Side-chain substitutions in a minibinder against NadR

The target was the bacterial transcription repressor NadR, or possibly one domain of it. Its binding site combined an exposed strand edge and nearby loops with a helical face bearing both nonpolar and positively charged side chains.

Target sequence: MRLSGEERRNNILEILAAASEPISGSKLSKELGVSRQVIVTDIALIKATHPDLVATNSGYILMHASNTRRVYKVRHTNEQIEDELSAIVDLGGSVQNVYVEHKVYGTITAPLQISSKRDIQNYLRDMRSGVSSPLSTITDGYHYHLIEARSEAILDEIEEALDKKGYLIETQKAPVIYEPKYYSNI

Starting binder, 67 residues: MPVVEVVRAKKADETPLEVLEKLRRRLERAAEELGLPPLEEGRLAAYFDPDDDPDYSDVAMIYFPPR

The binder's second strand paired with the target backbone at Thr107 and Thr109, its first helix lay against target Tyr105, and its other strands covered the target helix running from Arg36 to Ala48. Every structure and outcome here was computed, and none was measured.

Design 1. The substitution Ser57→Val changed a residue in the binder's third strand that had no stable contact with the target. It was predicted to boost binding over the starting binder. Valine made no lasting contact either, so the contacts did not explain the gain. Its branched side chain favors strands and may have steadied the binder's sheet. Val57 was carried forward in the best design so far.

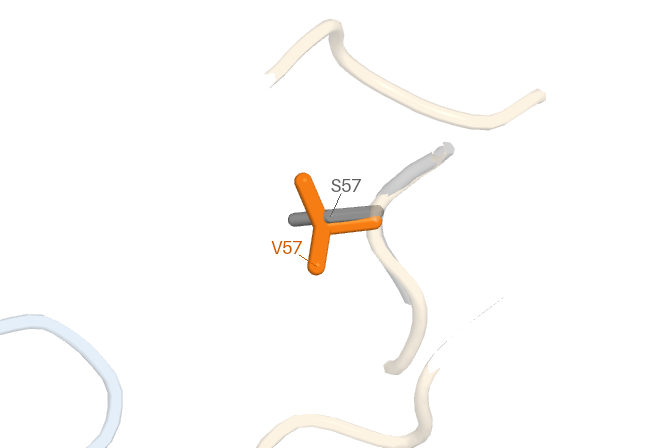
Ser57→Val, with the old side chain in gray and the new one in orange; target residues, blue in close-ups, were too distant to be drawn here. Here and below, any dashes link polar atoms that lie close in one sampled model; a bond that most other predictions lack is treated as absent in the text.

Design 2. Phe64→Tyr added a hydroxyl to a third-strand ring that rested on target Ala48. Predicted affinity stayed about level with the best design so far. Tyrosine touched the same alanine, suggesting that the ring supplied the contact and the hydroxyl added little. Phe64 was retained.

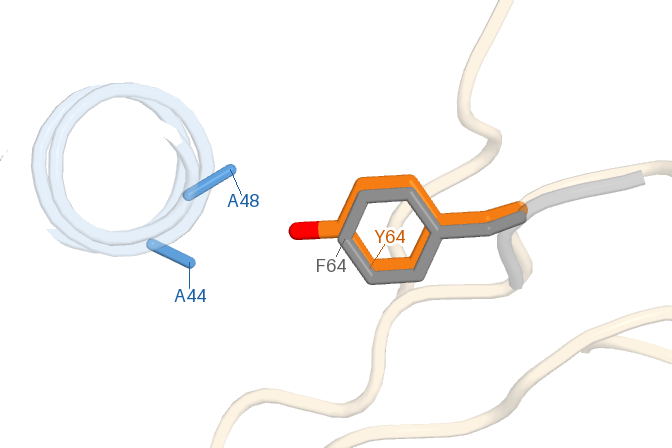
Phe64→Tyr beside target Ala44 and Ala48.

Design 3. Tyr47→Gln replaced a second-strand aromatic residue that lay against target Lys47 and Thr109. This design was predicted to bind worse. Glutamine reached target Ala44 and Lys47 but not Thr109. The broad ring probably filled the space between the target's helix and strand better than a slim polar chain could, and Tyr47 stayed.

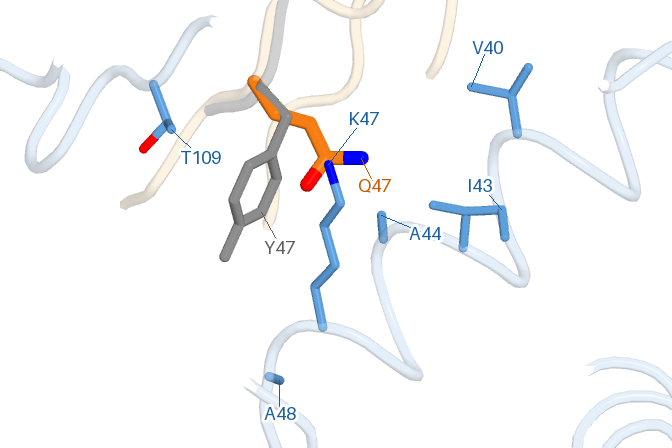
Binder Tyr47→Gln among target residues including Ala44, Lys47 and Thr109.

Design 4. Met61→Glu put a charge in the third strand, where methionine had touched target Tyr105. Predicted affinity decreased sharply. The binder could not be placed reliably on the target, so no new contacts could be assigned. Burying a carboxylate is costly, and doing so here may have disrupted the interface or the binder's own core. Met61 was kept.

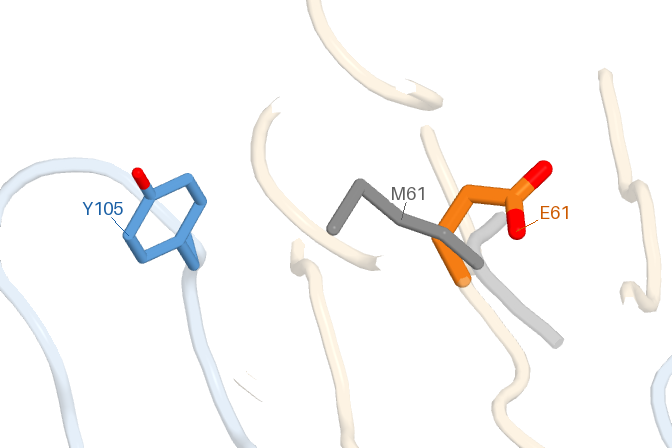
Met61→Glu near target Tyr105, with the variant superimposed on the earlier design's pose.

Design 5. Near the binder's amino terminus, Pro2→Leu altered a loop residue in contact with target Leu45. The substitution was expected to reduce affinity. Leucine still met Leu45, while a contact elsewhere, between binder Arg24 and target Val104, disappeared. The local contacts offered no explanation, though proline's rigidity may have helped, and Pro2 remained.

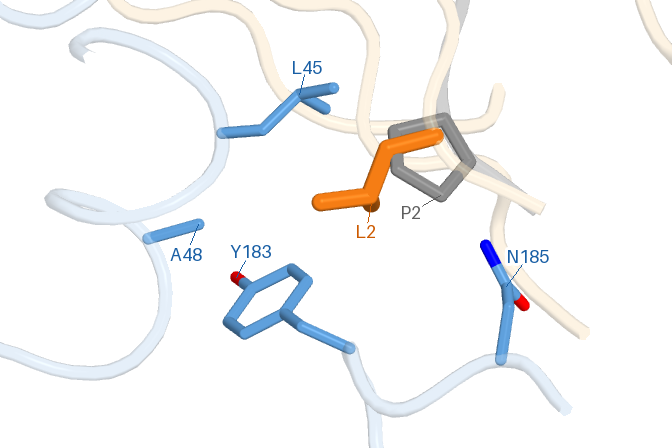
Pro2→Leu with target Leu45, Ala48, Tyr183 and Asn185.

Design 6. Asp58→Tyr exchanged a third-strand residue that formed a salt bridge with target Arg36 and touched Val40. It was predicted to diminish binding. The ring lay against target Arg36, Gln37 and Val40, and new hydrogen bonds appeared nearby, but the salt bridge was gone. The added contacts apparently could not make up for that charge pairing, so Asp58 was kept.

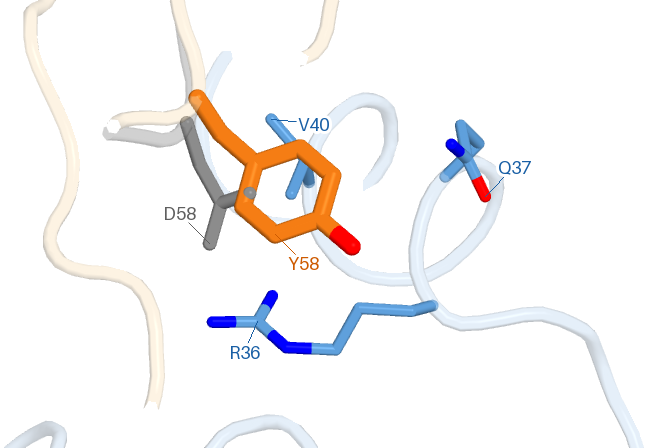
Asp58→Tyr against target Arg36, Gln37 and Val40.

Design 7. Leu20→Ala shortened a side chain in the binder's first helix that touched target Tyr105 and Ile108. Predicted binding was essentially unchanged. Alanine kept only the Tyr105 contact, but binder Glu21 now also leaned on that ring, perhaps compensating. The best design so far retained Leu20.

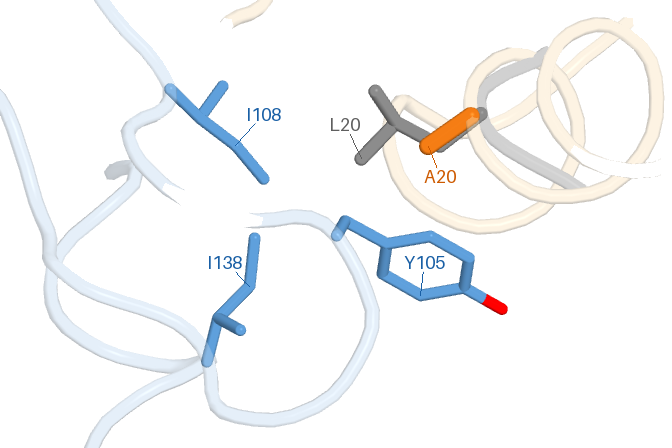
Leu20→Ala with target Tyr105, Ile108 and Ile138.

Design 8. Asp49→Asn neutralized a second-strand residue that formed a salt bridge with target Lys47 and touched Ala55. Predicted affinity decreased. Asparagine hydrogen-bonded to target Tyr60 instead, and neighboring binder Pro50 lost contact with target Thr56 and Pro111. Because aspartate and asparagine are nearly the same size, the missing charge was the likely cause. Asp49 stayed.

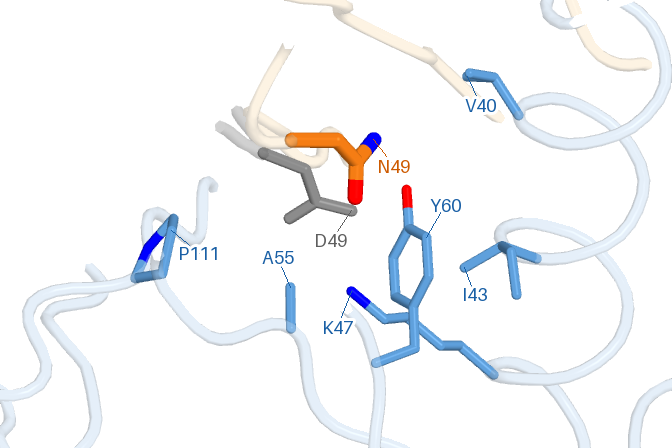
Asp49→Asn among target residues including Lys47, Ala55, Tyr60 and Pro111.

Design 9. Pro16→Ile changed a residue at the start of the binder's first helix that only grazed target Ser133. The substitution was expected to enhance affinity greatly. Isoleucine settled against target Val131, Leu135 and Ile138. Binder Glu14 gained a backbone hydrogen bond to Val131, which now touched binder Phe48 in place of Lys11, and binder Thr15 met target Gly130. Covering this hydrophobic patch probably also held the adjoining loops together. This design, carrying Val57 and Ile16, became the best design so far.

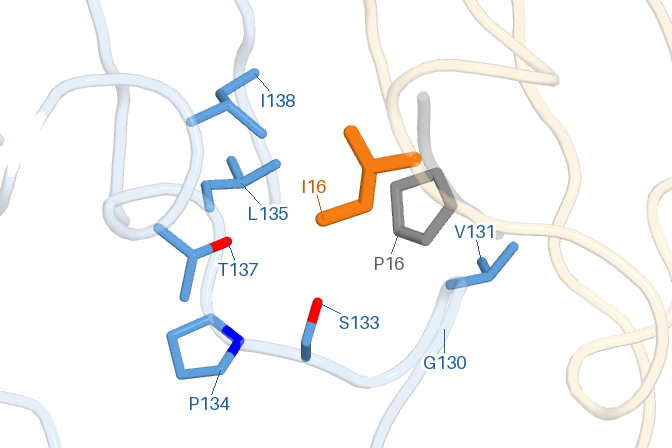
Pro16→Ile with target residues including Val131, Ser133, Leu135 and Ile138.

Design 10. Ile16→Glu placed an acid where isoleucine had contacted target Val131, Leu135 and Ile138. The design was predicted to bind far worse. Glutamate merely brushed target Ser132 and Ser133, and the neighboring contacts gained with isoleucine, including the backbone hydrogen bond, vanished. The nonpolar patch presumably offered a carboxylate nothing to replace its surrounding water. Ile16 was retained.

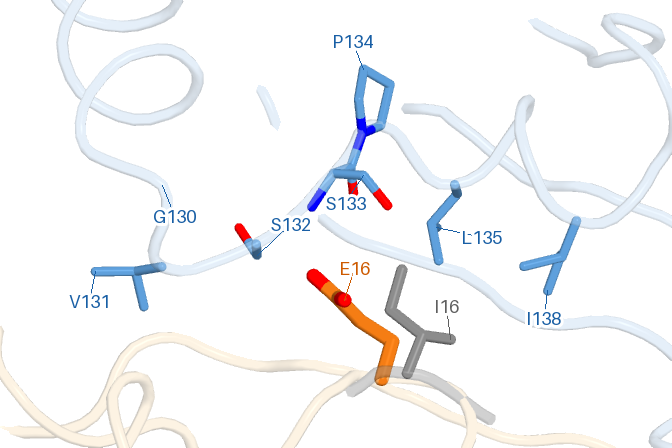
Ile16→Glu near target residues including Val131, Ser132, Ser133 and Leu135.

Design 11. Phe48→His changed a second-strand residue whose ring touched target Ile108 and Val131 and whose backbone paired with Thr109. The substitution was predicted to diminish binding. Histidine preserved the pairing, touched target Ala110 and hydrogen-bonded to the Val131 backbone, but gave up the old ring's packing. Binder Ile16 also lost target Leu135 and Ile138, suggesting that the smaller, polar ring loosened a shared hydrophobic cluster. Phe48 stayed.

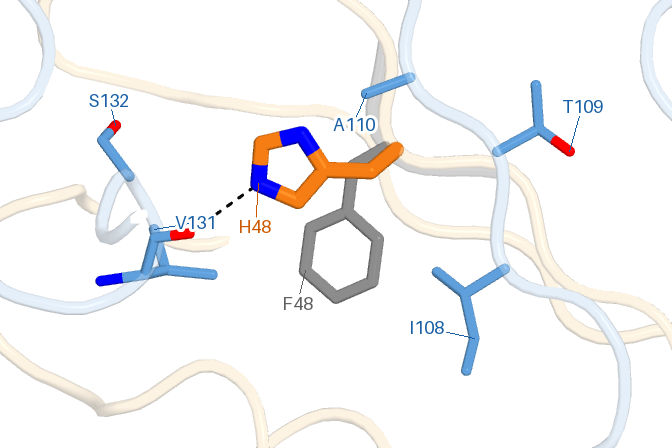
Phe48→His with target Ile108, Thr109, Ala110, Val131 and Ser132.

Design 12. Arg24→Lys swapped one positive residue for another in the first helix, where arginine leaned on target Tyr105. Expected affinity hardly moved. Lysine touched both Tyr105 and target Val104, so either long side chain seemed able to flank the ring. Arg24 was kept.

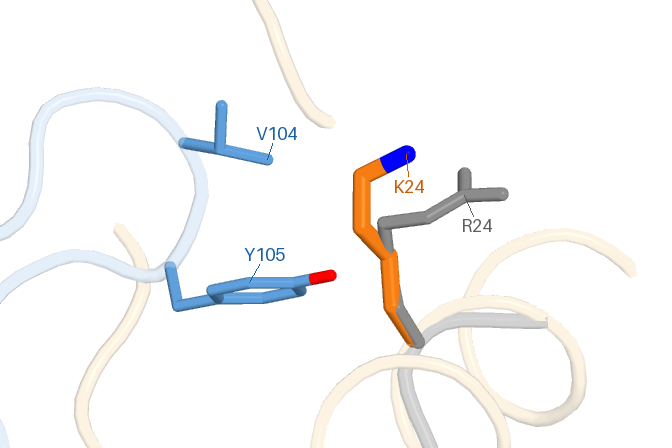
Arg24→Lys beside target Val104 and Tyr105.

Design 13. Ile16→Trp enlarged the side chain facing target Val131, Leu135 and Ile138. This design was predicted to bind about as well as the best design so far. Tryptophan covered the same residues and added hydrogen bonds to target Gly130 and Ser133. Covering the patch apparently mattered more than exact shape or extra polar bonds, and Ile16 remained.

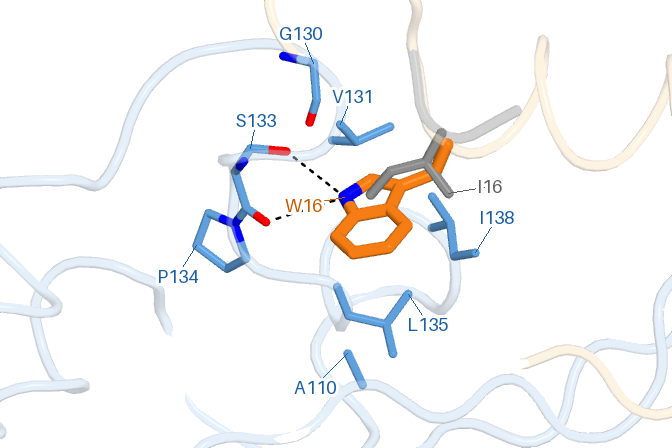
Ile16→Trp among target residues including Gly130, Val131, Ser133, Leu135 and Ile138.

Design 14. Ile16→Asp introduced a short acidic side chain in place of the isoleucine lying on target Val131, Leu135 and Ile138. It was expected to reduce affinity. Aspartate made only glancing contact with target Ser133 and Leu135, and binder Glu14 lost its backbone hydrogen bond. As with glutamate, charge probably suited the patch poorly, although the contacts did not show why this penalty was smaller. Ile16 was again kept.

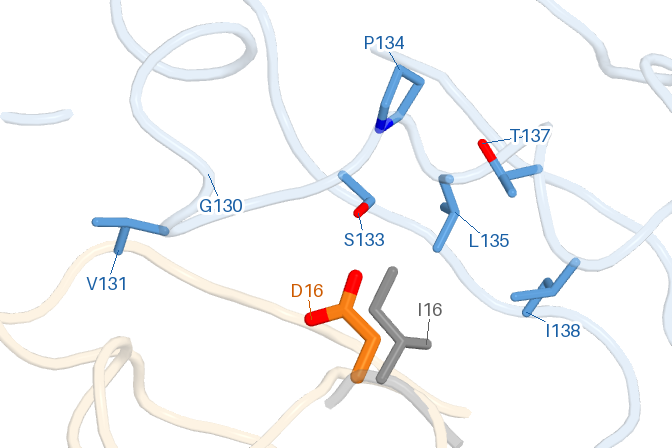
Ile16→Asp with target residues including Val131, Ser133, Leu135 and Ile138.

Design 15. Thr15→Ser removed a methyl group from a binder loop residue that touched target Gly130. Predicted affinity held roughly steady. Serine only skimmed target Gly130 and Val131, which implied that threonine's contact contributed little. Thr15 was left in place.

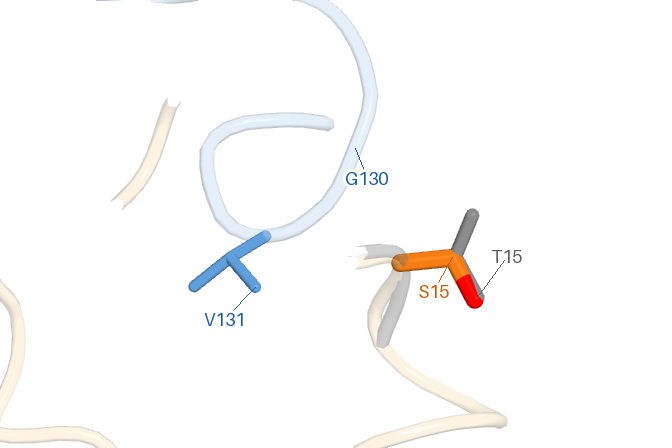
Thr15→Ser next to target Gly130 and Val131.

Design 16. Asp52→Lys reversed the charge of a binder loop residue that hydrogen-bonded to target Ser26. Predicted affinity decreased steeply. Lysine found no stable partner and the binder shifted, with Pro2 and Val4 losing their contacts on the target helix. A positive charge may have been unwelcome in an acidic loop facing target Arg36, though that effect could not be separated from the lost hydrogen bond. Asp52 was retained.

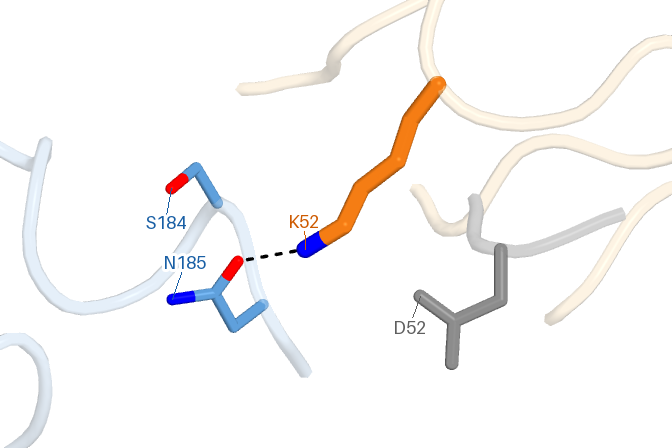
Asp52→Lys with target Ser184 and Asn185, the earlier binder superimposed on the new pose.

The best design overall was design 9, carrying Ser57→Val + Pro16→Ile. It was predicted to bind far better than the starting binder, and its interface was modelled with confidence. In this complex, binder Val57 also touched target Val131.

Final binder sequence: MPVVEVVRAKKADETILEVLEKLRRRLERAAEELGLPPLEEGRLAAYFDPDDDPDYVDVAMIYFPPR

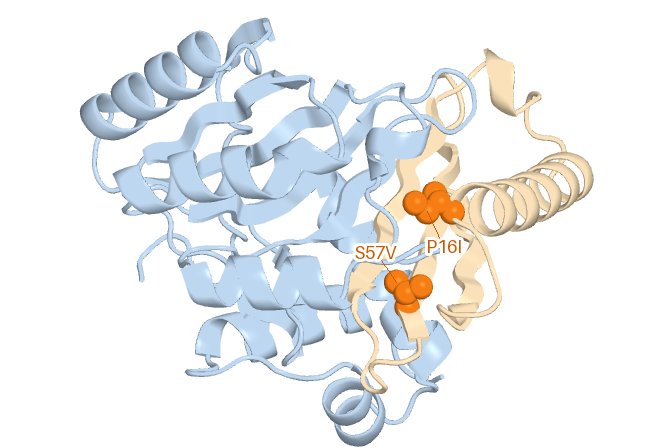
The final complex, with the target in pale blue, the binder in pale orange, and the Ile16 and Val57 side chains as orange spheres.

Taken together, the predictions favored a binder that paired a strand with target Thr107 and Thr109 and built a hydrophobic cluster beside it. Binder position 16 called for a sizeable nonpolar side chain, isoleucine or tryptophan, over target Val131, Leu135 and Ile138, with phenylalanine preferred at position 48 and valine at 57. Binder Met61 suited target Tyr105, while Tyr47 and Pro2 each fared better than the replacement tried. On the polar side, the predictions favored aspartates at binder positions 49, 52 and 58, facing target Lys47, Ser26 and Arg36, respectively.

Binder positions 15, 20, 24 and 64 tolerated the substitutions tried without predicted gain. The predictions argued against acids at positions 16 and 61, lysine at 52, and trading a salt bridge or aromatic packing for new hydrogen bonds.